The binder covered a patch of strands and loops on a pentapeptide repeat-containing protein from Alphaproteobacteria, a surface where aromatic and aliphatic side chains lay among charged ones.

Target sequence: MIVVHEEITQSELLLRYVSGQRRFHNLDVCDDGSDALVGAHLDNIEIIDCFVVASFRNASLKNAVVHANVKTCDFSGADLSGSDFRGAALCATVFTGANMEGADFTGAFYFSDALGTGEKPDW

The starting design, a helical minibinder of 73 residues: SYIRKLYKYYNKITGASEEEILDIARAMKFKARRVRKKGSEEEKAKLKELIEVTVKELESYPYADEYLDVLLN

Predicted structure:
């Protein structure tokens, strides 16, 4: 049996964030075909034990906590400064042009490889 | 669309049990056939990329041959 979380859309995630929610856990964030999170201001968001398929292109995620499966997500041009991606699943995740200053990817993994302390995605 | 569902199934492989991975491979096979038959060129290109990364990930699992046989045949 595949683990089943509550499903929400990218648009619903943004709506909850704008309404003041910062901690999101045990969710499937589904691709709803919208660009709702592109360029979004999601600073300090906490995404924990979630399965995420979304575009965060050019979004602000300063000091975010992403202890989550973000395989196939697009963080191109995103501001990930100060964020915590420890243990995140990063297979097929895109970071082109992202600002990763101060971001922590310790233990985040890319297929069979895990990132060590101070290492960041370079693909 | 089937390509979006394929991304969801691929995402779920991480942390899945042995039996769950087999079920995921079966679901992906069915949806991949649909994309091959009726998908746009963009969707077919996304499918090719997704299958490549799925194969790479499954090769690290103890029962890779079984899952790969299901997914690819």
């Amino acid at each position: 049996m595949i683990v089943v979380h509550e499903e929400i859309t990218q648009s619903e995630l943004l709506l909850r964030y704008v309404s003041g929610q910062r901690r999101f856990h045990n969710l499937d964030v589904c691709d709803d075909g919208s660009d709702a999170l592109v360029g979004a201001h999601l600073d300090n968001i906490e995404i924990i034990d979630c399965f995420v398929v979304a575009s965060f292109r050019n979004a602000s995620l300063k000091n975010a906590v992403v202890h989550a499966n973000v395989k196939t997500c697009d963080f191109s041009g995103a501001d990930l400064s100060g964020s915590d991606f420890r243990g995140a699943a990063l297979c097929a995740t895109v970071f082109t042009g992202a600002n990763m200053e101060g971001a922590d990817f310790t233990g985040a993994f890319y297929f069979s490889d895990a990132l060590g302390t101070g290492e960041k995605p370079d693909w | 669309s089937y390509i979006r569902k394929l991304y969801k199934y691929y995402n779920k492989i991480t942390g899945a049990s042995e039996e769950e991975i087999l079920d995921i491979a079966r679901a992906m096979k069915f949806k991949a056939r649909r994309v091959r038959k009726k998908g746009s060129e963009e969707e077919k290109a996304k499918l090719k990329e997704l299958i490549e990364v799925t194969v790479k990930e499954l090769e690290s699992y103890p029962y890779a041959d079984e899952y790969l046989d299901v997914l690819l045949n």

All structures here were modeled, so read every effect on binding as a prediction, not a measurement. Each round mutated the baseline, the best binder so far, beginning with a design that had no reliable position on the target.

In round 1, Asn11→Leu gave a poorer predicted binder. It replaced an amide in helix 1 with a hydrophobic side chain, but neither version docked convincingly, so no contacts explained the result.

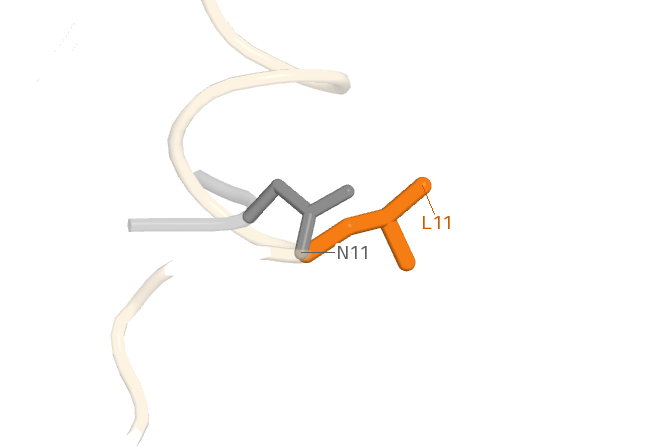
Asn11→Leu, with the old side chain gray and the new one orange; target residues, blue in close-ups, are too distant to appear. Dashes in these pictures mark polar contacts in a single prediction; the discussion ignores those that don't recur across predictions.

Round 2 tried Tyr7→Ser/Tyr10→Ile, and the predicted binder was again poorer. Helix 1 lost two aromatic rings, and the complex remained too uncertain to show their role.

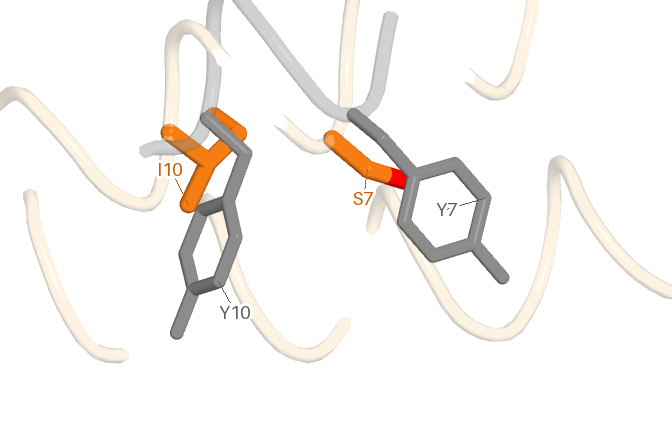
Tyr7→Ser/Tyr10→Ile, with no target residue near enough to draw.

Lys12→Arg, in round 3, made a better predicted binder and became the baseline. The design now had a defined pose, in which Arg12 on helix 1 formed a salt bridge with target Asp28 and rested against target Phe51. Lysine is also positive, so the advantage probably lay in arginine's flat guanidinium group, which can donate several hydrogen bonds while lying against a ring.

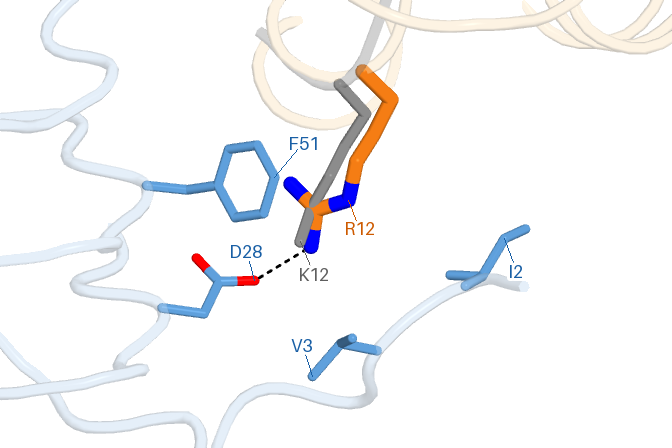
Lys12→Arg beside target Ile2, Val3, Asp28 and Phe51.

Round 4 combined Asn11→Leu/Ser17→Thr/Glu52→Lys into a far poorer predicted binder. Binder Asn11 had touched target Asn69 and made a backbone hydrogen bond to it, whereas Ser17 in a loop and Glu52 in helix 3 had no lasting partners. The variant could not be placed reliably.

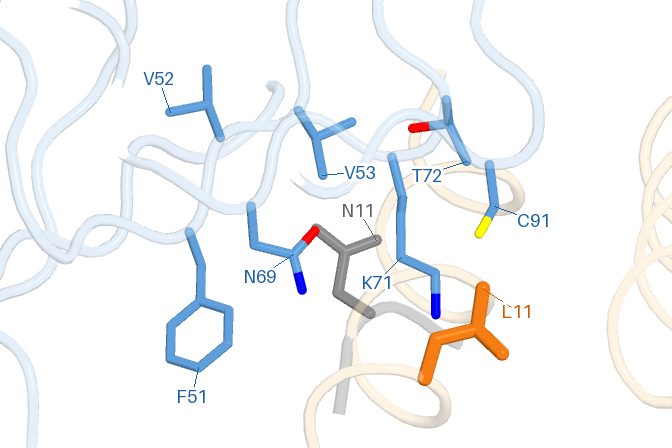
Asn11→Leu near target Phe51, Asn69, Lys71 and Cys91.

Alone in round 5, Asn11→Leu also yielded a far poorer predicted binder. This mutation was therefore enough to unsettle the pose on this baseline, perhaps because the smaller, polar asparagine was more easily accommodated beside target Asn69.

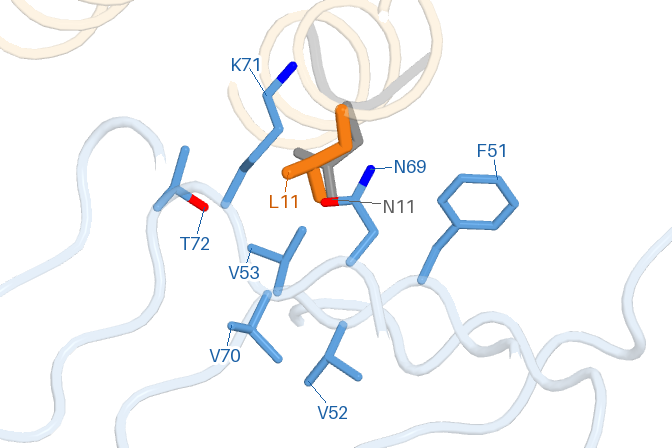
Asn11→Leu with target Phe51, Val52, Val53 and Asn69.

With Asn11→Leu/Ser17→Thr/Ser40→Thr, round 6 produced another much poorer predicted binder. Neither of the binder's loop serines had engaged the target, and adding a methyl group to each did not restore a credible complex.

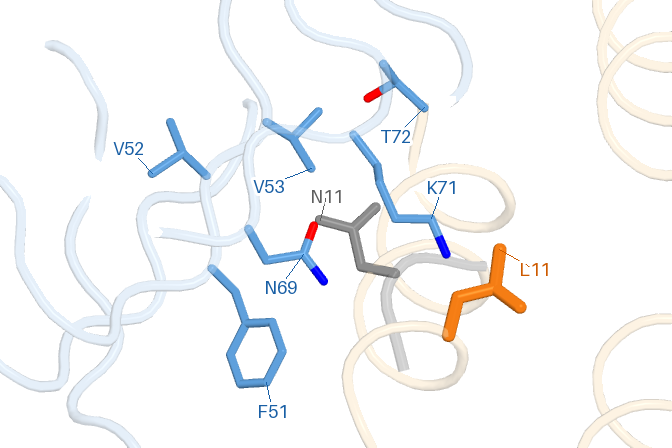
Asn11→Leu facing target Val53, Asn69, Lys71 and Thr72.

Round 7 introduced Lys5→Leu/Ser17→Thr, a better predicted binder, and both mutations joined Arg12 in the baseline. Neither position held a steady contact before or after. Elsewhere, binder Tyr9 met target Ile2 and Arg12 gained a hydrogen bond to the backbone of target Val3, while binder Val53 left target Phe111. The benefit seemed indirect, possibly through leucine stabilizing helix 1, but neither mutation was tested alone.

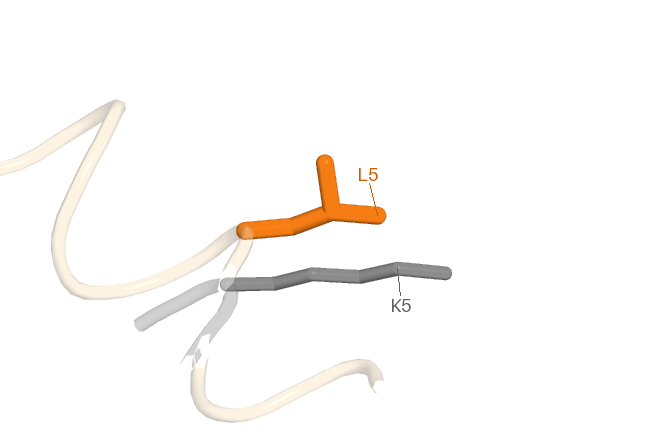
Lys5→Leu, with no target residue within drawing distance.

Arg12→Phe/Lys31→Pro/Arg34→Met made the round 8 design a far poorer predicted binder. Phe12 still lay against target Ile2 and Phe51, but its ring could supply neither the salt bridge to target Asp28 nor the hydrogen bond to target Val3. Binder positions 31 and 34 made no steady contact, although proline may have distorted helix 2. New contacts from binder Asn11 to target Val52 and binder Val53 to target Phe111 did not compensate.

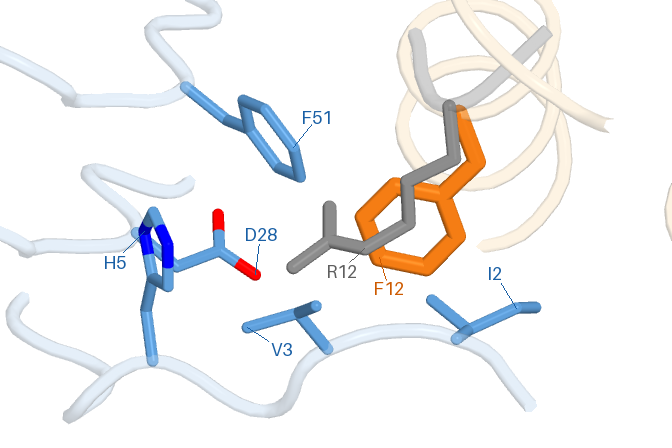
Arg12→Phe among target Ile2, Val3, His5, Asp28 and Phe51.

In round 9, Asn11→Leu/Arg33→Lys was a much poorer predicted binder. The pose became uncertain, and with it the contact to target Asn69. Binder Arg33 had no stable partner and lysine preserved its charge, making leucine the likelier cause.

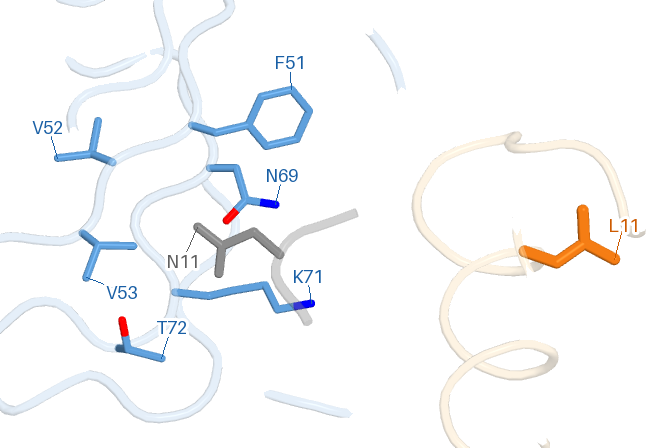
Asn11→Leu alongside target Phe51, Val53, Asn69 and Lys71.

Round 10 tested Arg4→Asn/Asn11→Ser/Thr14→Tyr and returned a far poorer predicted binder. Binder Arg4 had paired with target Glu7 and touched Cys30, binder Asn11 had met target Asn69, and binder Thr14 had hydrogen-bonded to target Lys71 beside Phe109. No dependable pose survived. Losing the charge or crowding a snug loop site with tyrosine could have mattered, but the three effects were inseparable.

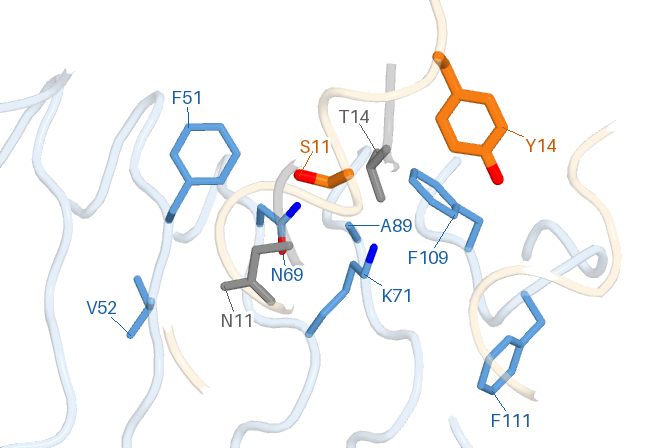
Asn11→Ser/Thr14→Tyr near target Asn69, Lys71, Phe109 and Phe111.

Val53→Ile/Lys56→Trp, both in helix 3, left round 11 with a far poorer predicted binder. Ile53 kept the contact with target Ala92 and also reached target Phe111, while Trp56 leaned on Phe111 as lysine had. The contacts did not explain the drop, a reminder that extra hydrophobic bulk need not improve a fit.

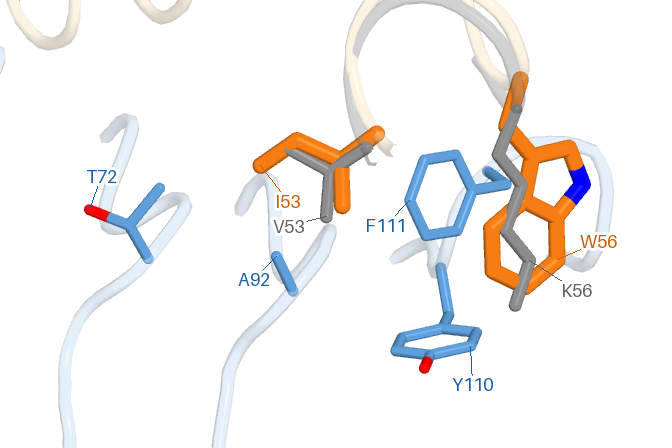
Val53→Ile/Lys56→Trp with target Thr72, Ala92, Tyr110 and Phe111.

Round 12 paired Tyr9→Val/Lys56→Trp, and this too was a much poorer predicted binder. The original residues had touched target Ile2 and Phe111, respectively, and the variant lacked a trustworthy pose. Trp56 featured in two successive losses, which cast suspicion on it without isolating it.

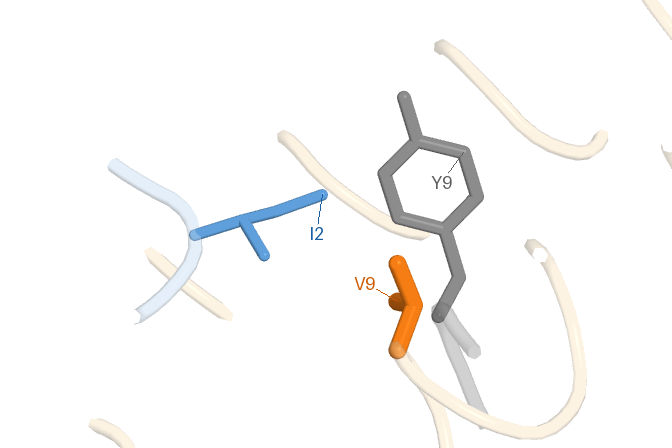
Tyr9→Val beside target Ile2.

In round 13, Asn11→Leu/Lys31→Ala/Arg34→Met gave a far better predicted binder, and all three mutations entered the baseline. Leu11 retained the backbone hydrogen bond to target Asn69 and nestled among target Phe51, Val52, Val53, Asn69 and Lys71, whose nonpolar portions suited a branched hydrocarbon. Binder Arg4 gained a hydrogen bond to the backbone of target Asp31, and binder Ile24 replaced Tyr9 against target Ile2.

Every earlier design containing Leu11 had lost, including one built on this same baseline. Ala31 and Met34 had no steady target contacts, so these uncharged, helix-friendly residues in helix 2 may have adjusted the binder in a way that let leucine settle. The gain belonged to the combination, showing how much a mutation's value can depend on the surrounding sequence.

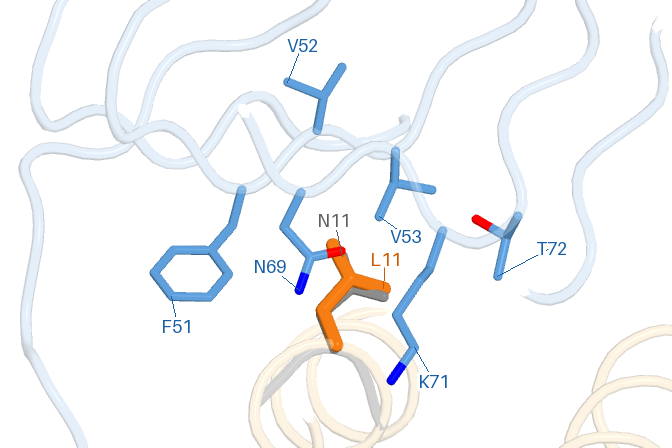
Asn11→Leu among target Phe51, Val52, Val53, Asn69, Lys71 and Thr72.

Tyr10→Ala/Arg12→Lys/Glu20→Arg followed in round 14 and proved a far poorer predicted binder, with no convincing placement. Alanine removed a ring that had lain against target Lys71 and Thr72. Lysine reversed the round 3 mutation, giving up the arginine that linked target Val3, Asp28 and Phe51. Binder Glu20 had only grazed target Met1, so its replacement plausibly mattered less.

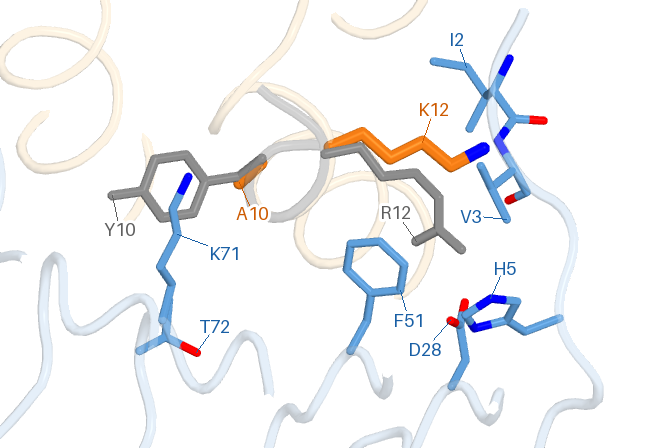
Tyr10→Ala/Arg12→Lys near target Val3, Asp28, Phe51, Lys71 and Thr72.

In round 15, Tyr10→Val/Arg12→Ser likewise made a much poorer predicted binder that could not be docked with confidence. Valine probably covered less of target Lys71 and Thr72 than tyrosine had, and short, neutral serine could not form a salt bridge with target Asp28.

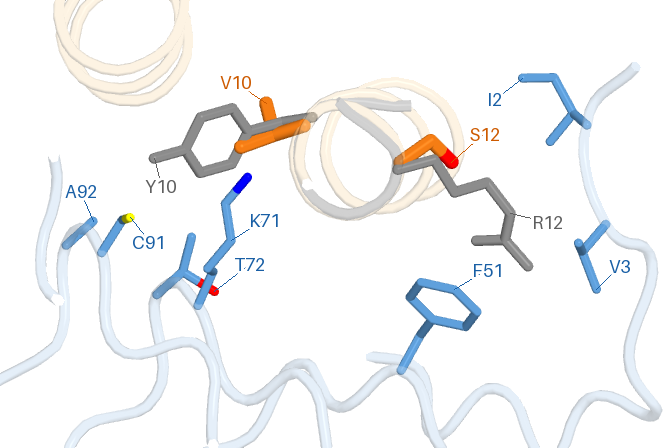
Tyr10→Val/Arg12→Ser with target Val3, Phe51, Lys71 and Thr72.

Round 16 brought Tyr10→Leu/Glu57→His, a far poorer predicted binder whose pose was unresolved. Binder Glu57 in helix 3 had formed a salt bridge with target Lys71 and touched target Cys91 and Phe111, and histidine lacked its negative charge. All replacements of Tyr10 had lost, though always alongside other mutations.

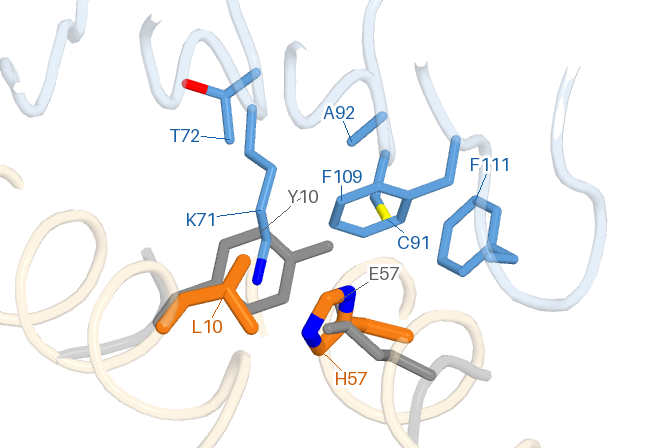
Tyr10→Leu/Glu57→His beside target Lys71, Thr72, Cys91 and Phe111.

The best design came from round 13 and carried Lys5→Leu/Asn11→Leu/Lys12→Arg/Ser17→Thr/Lys31→Ala/Arg34→Met. It was a far better predicted binder than the start, with a confidently modeled interface.

Final sequence: SYIRLLYKYYLRITGATEEEILDIARAMKFAARMVRKKGSEEEKAKLKELIEVTVKELESYPYADEYLDVLLN

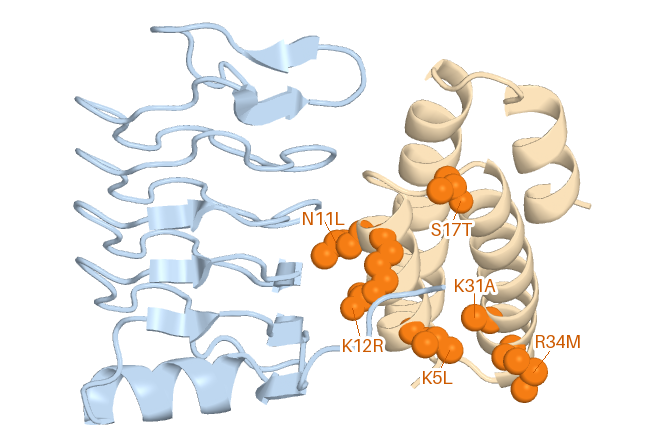
The final complex, with the target pale blue, the binder pale orange and side chains that differ from the start as orange spheres.

For this target, the predictions favored an interface carried mainly by the binder's helix 1. Arginine at position 12 had the clearest support, joining target Asp28, Phe51 and the Val3 backbone. Leucine at 11 suited the patch around target Phe51 to Val53, but succeeded only together with binder Ala31 and Met34. Binder Tyr7 and Tyr10 supplied aromatic packing around target Thr72, binder Lys8 matched acidic target Glu7 and Asp28, and binder Arg4 reached the target's Asp31 backbone.

Beyond that helix, the favored design met target Lys71 with a small hydroxyl side chain at position 14 and an acid at 57, and target Asp31 with a lysine at 46. Binder Ile24, Val53 and Lys56 covered target Ile2, Ala92 and Phe111, respectively. The predictions argued against replacing Arg12 and, with the caution due to grouped mutations, against removing the ring at binder position 10 or the acid at 57, adding bulky aromatics at 14 or 56, or putting proline in helix 2.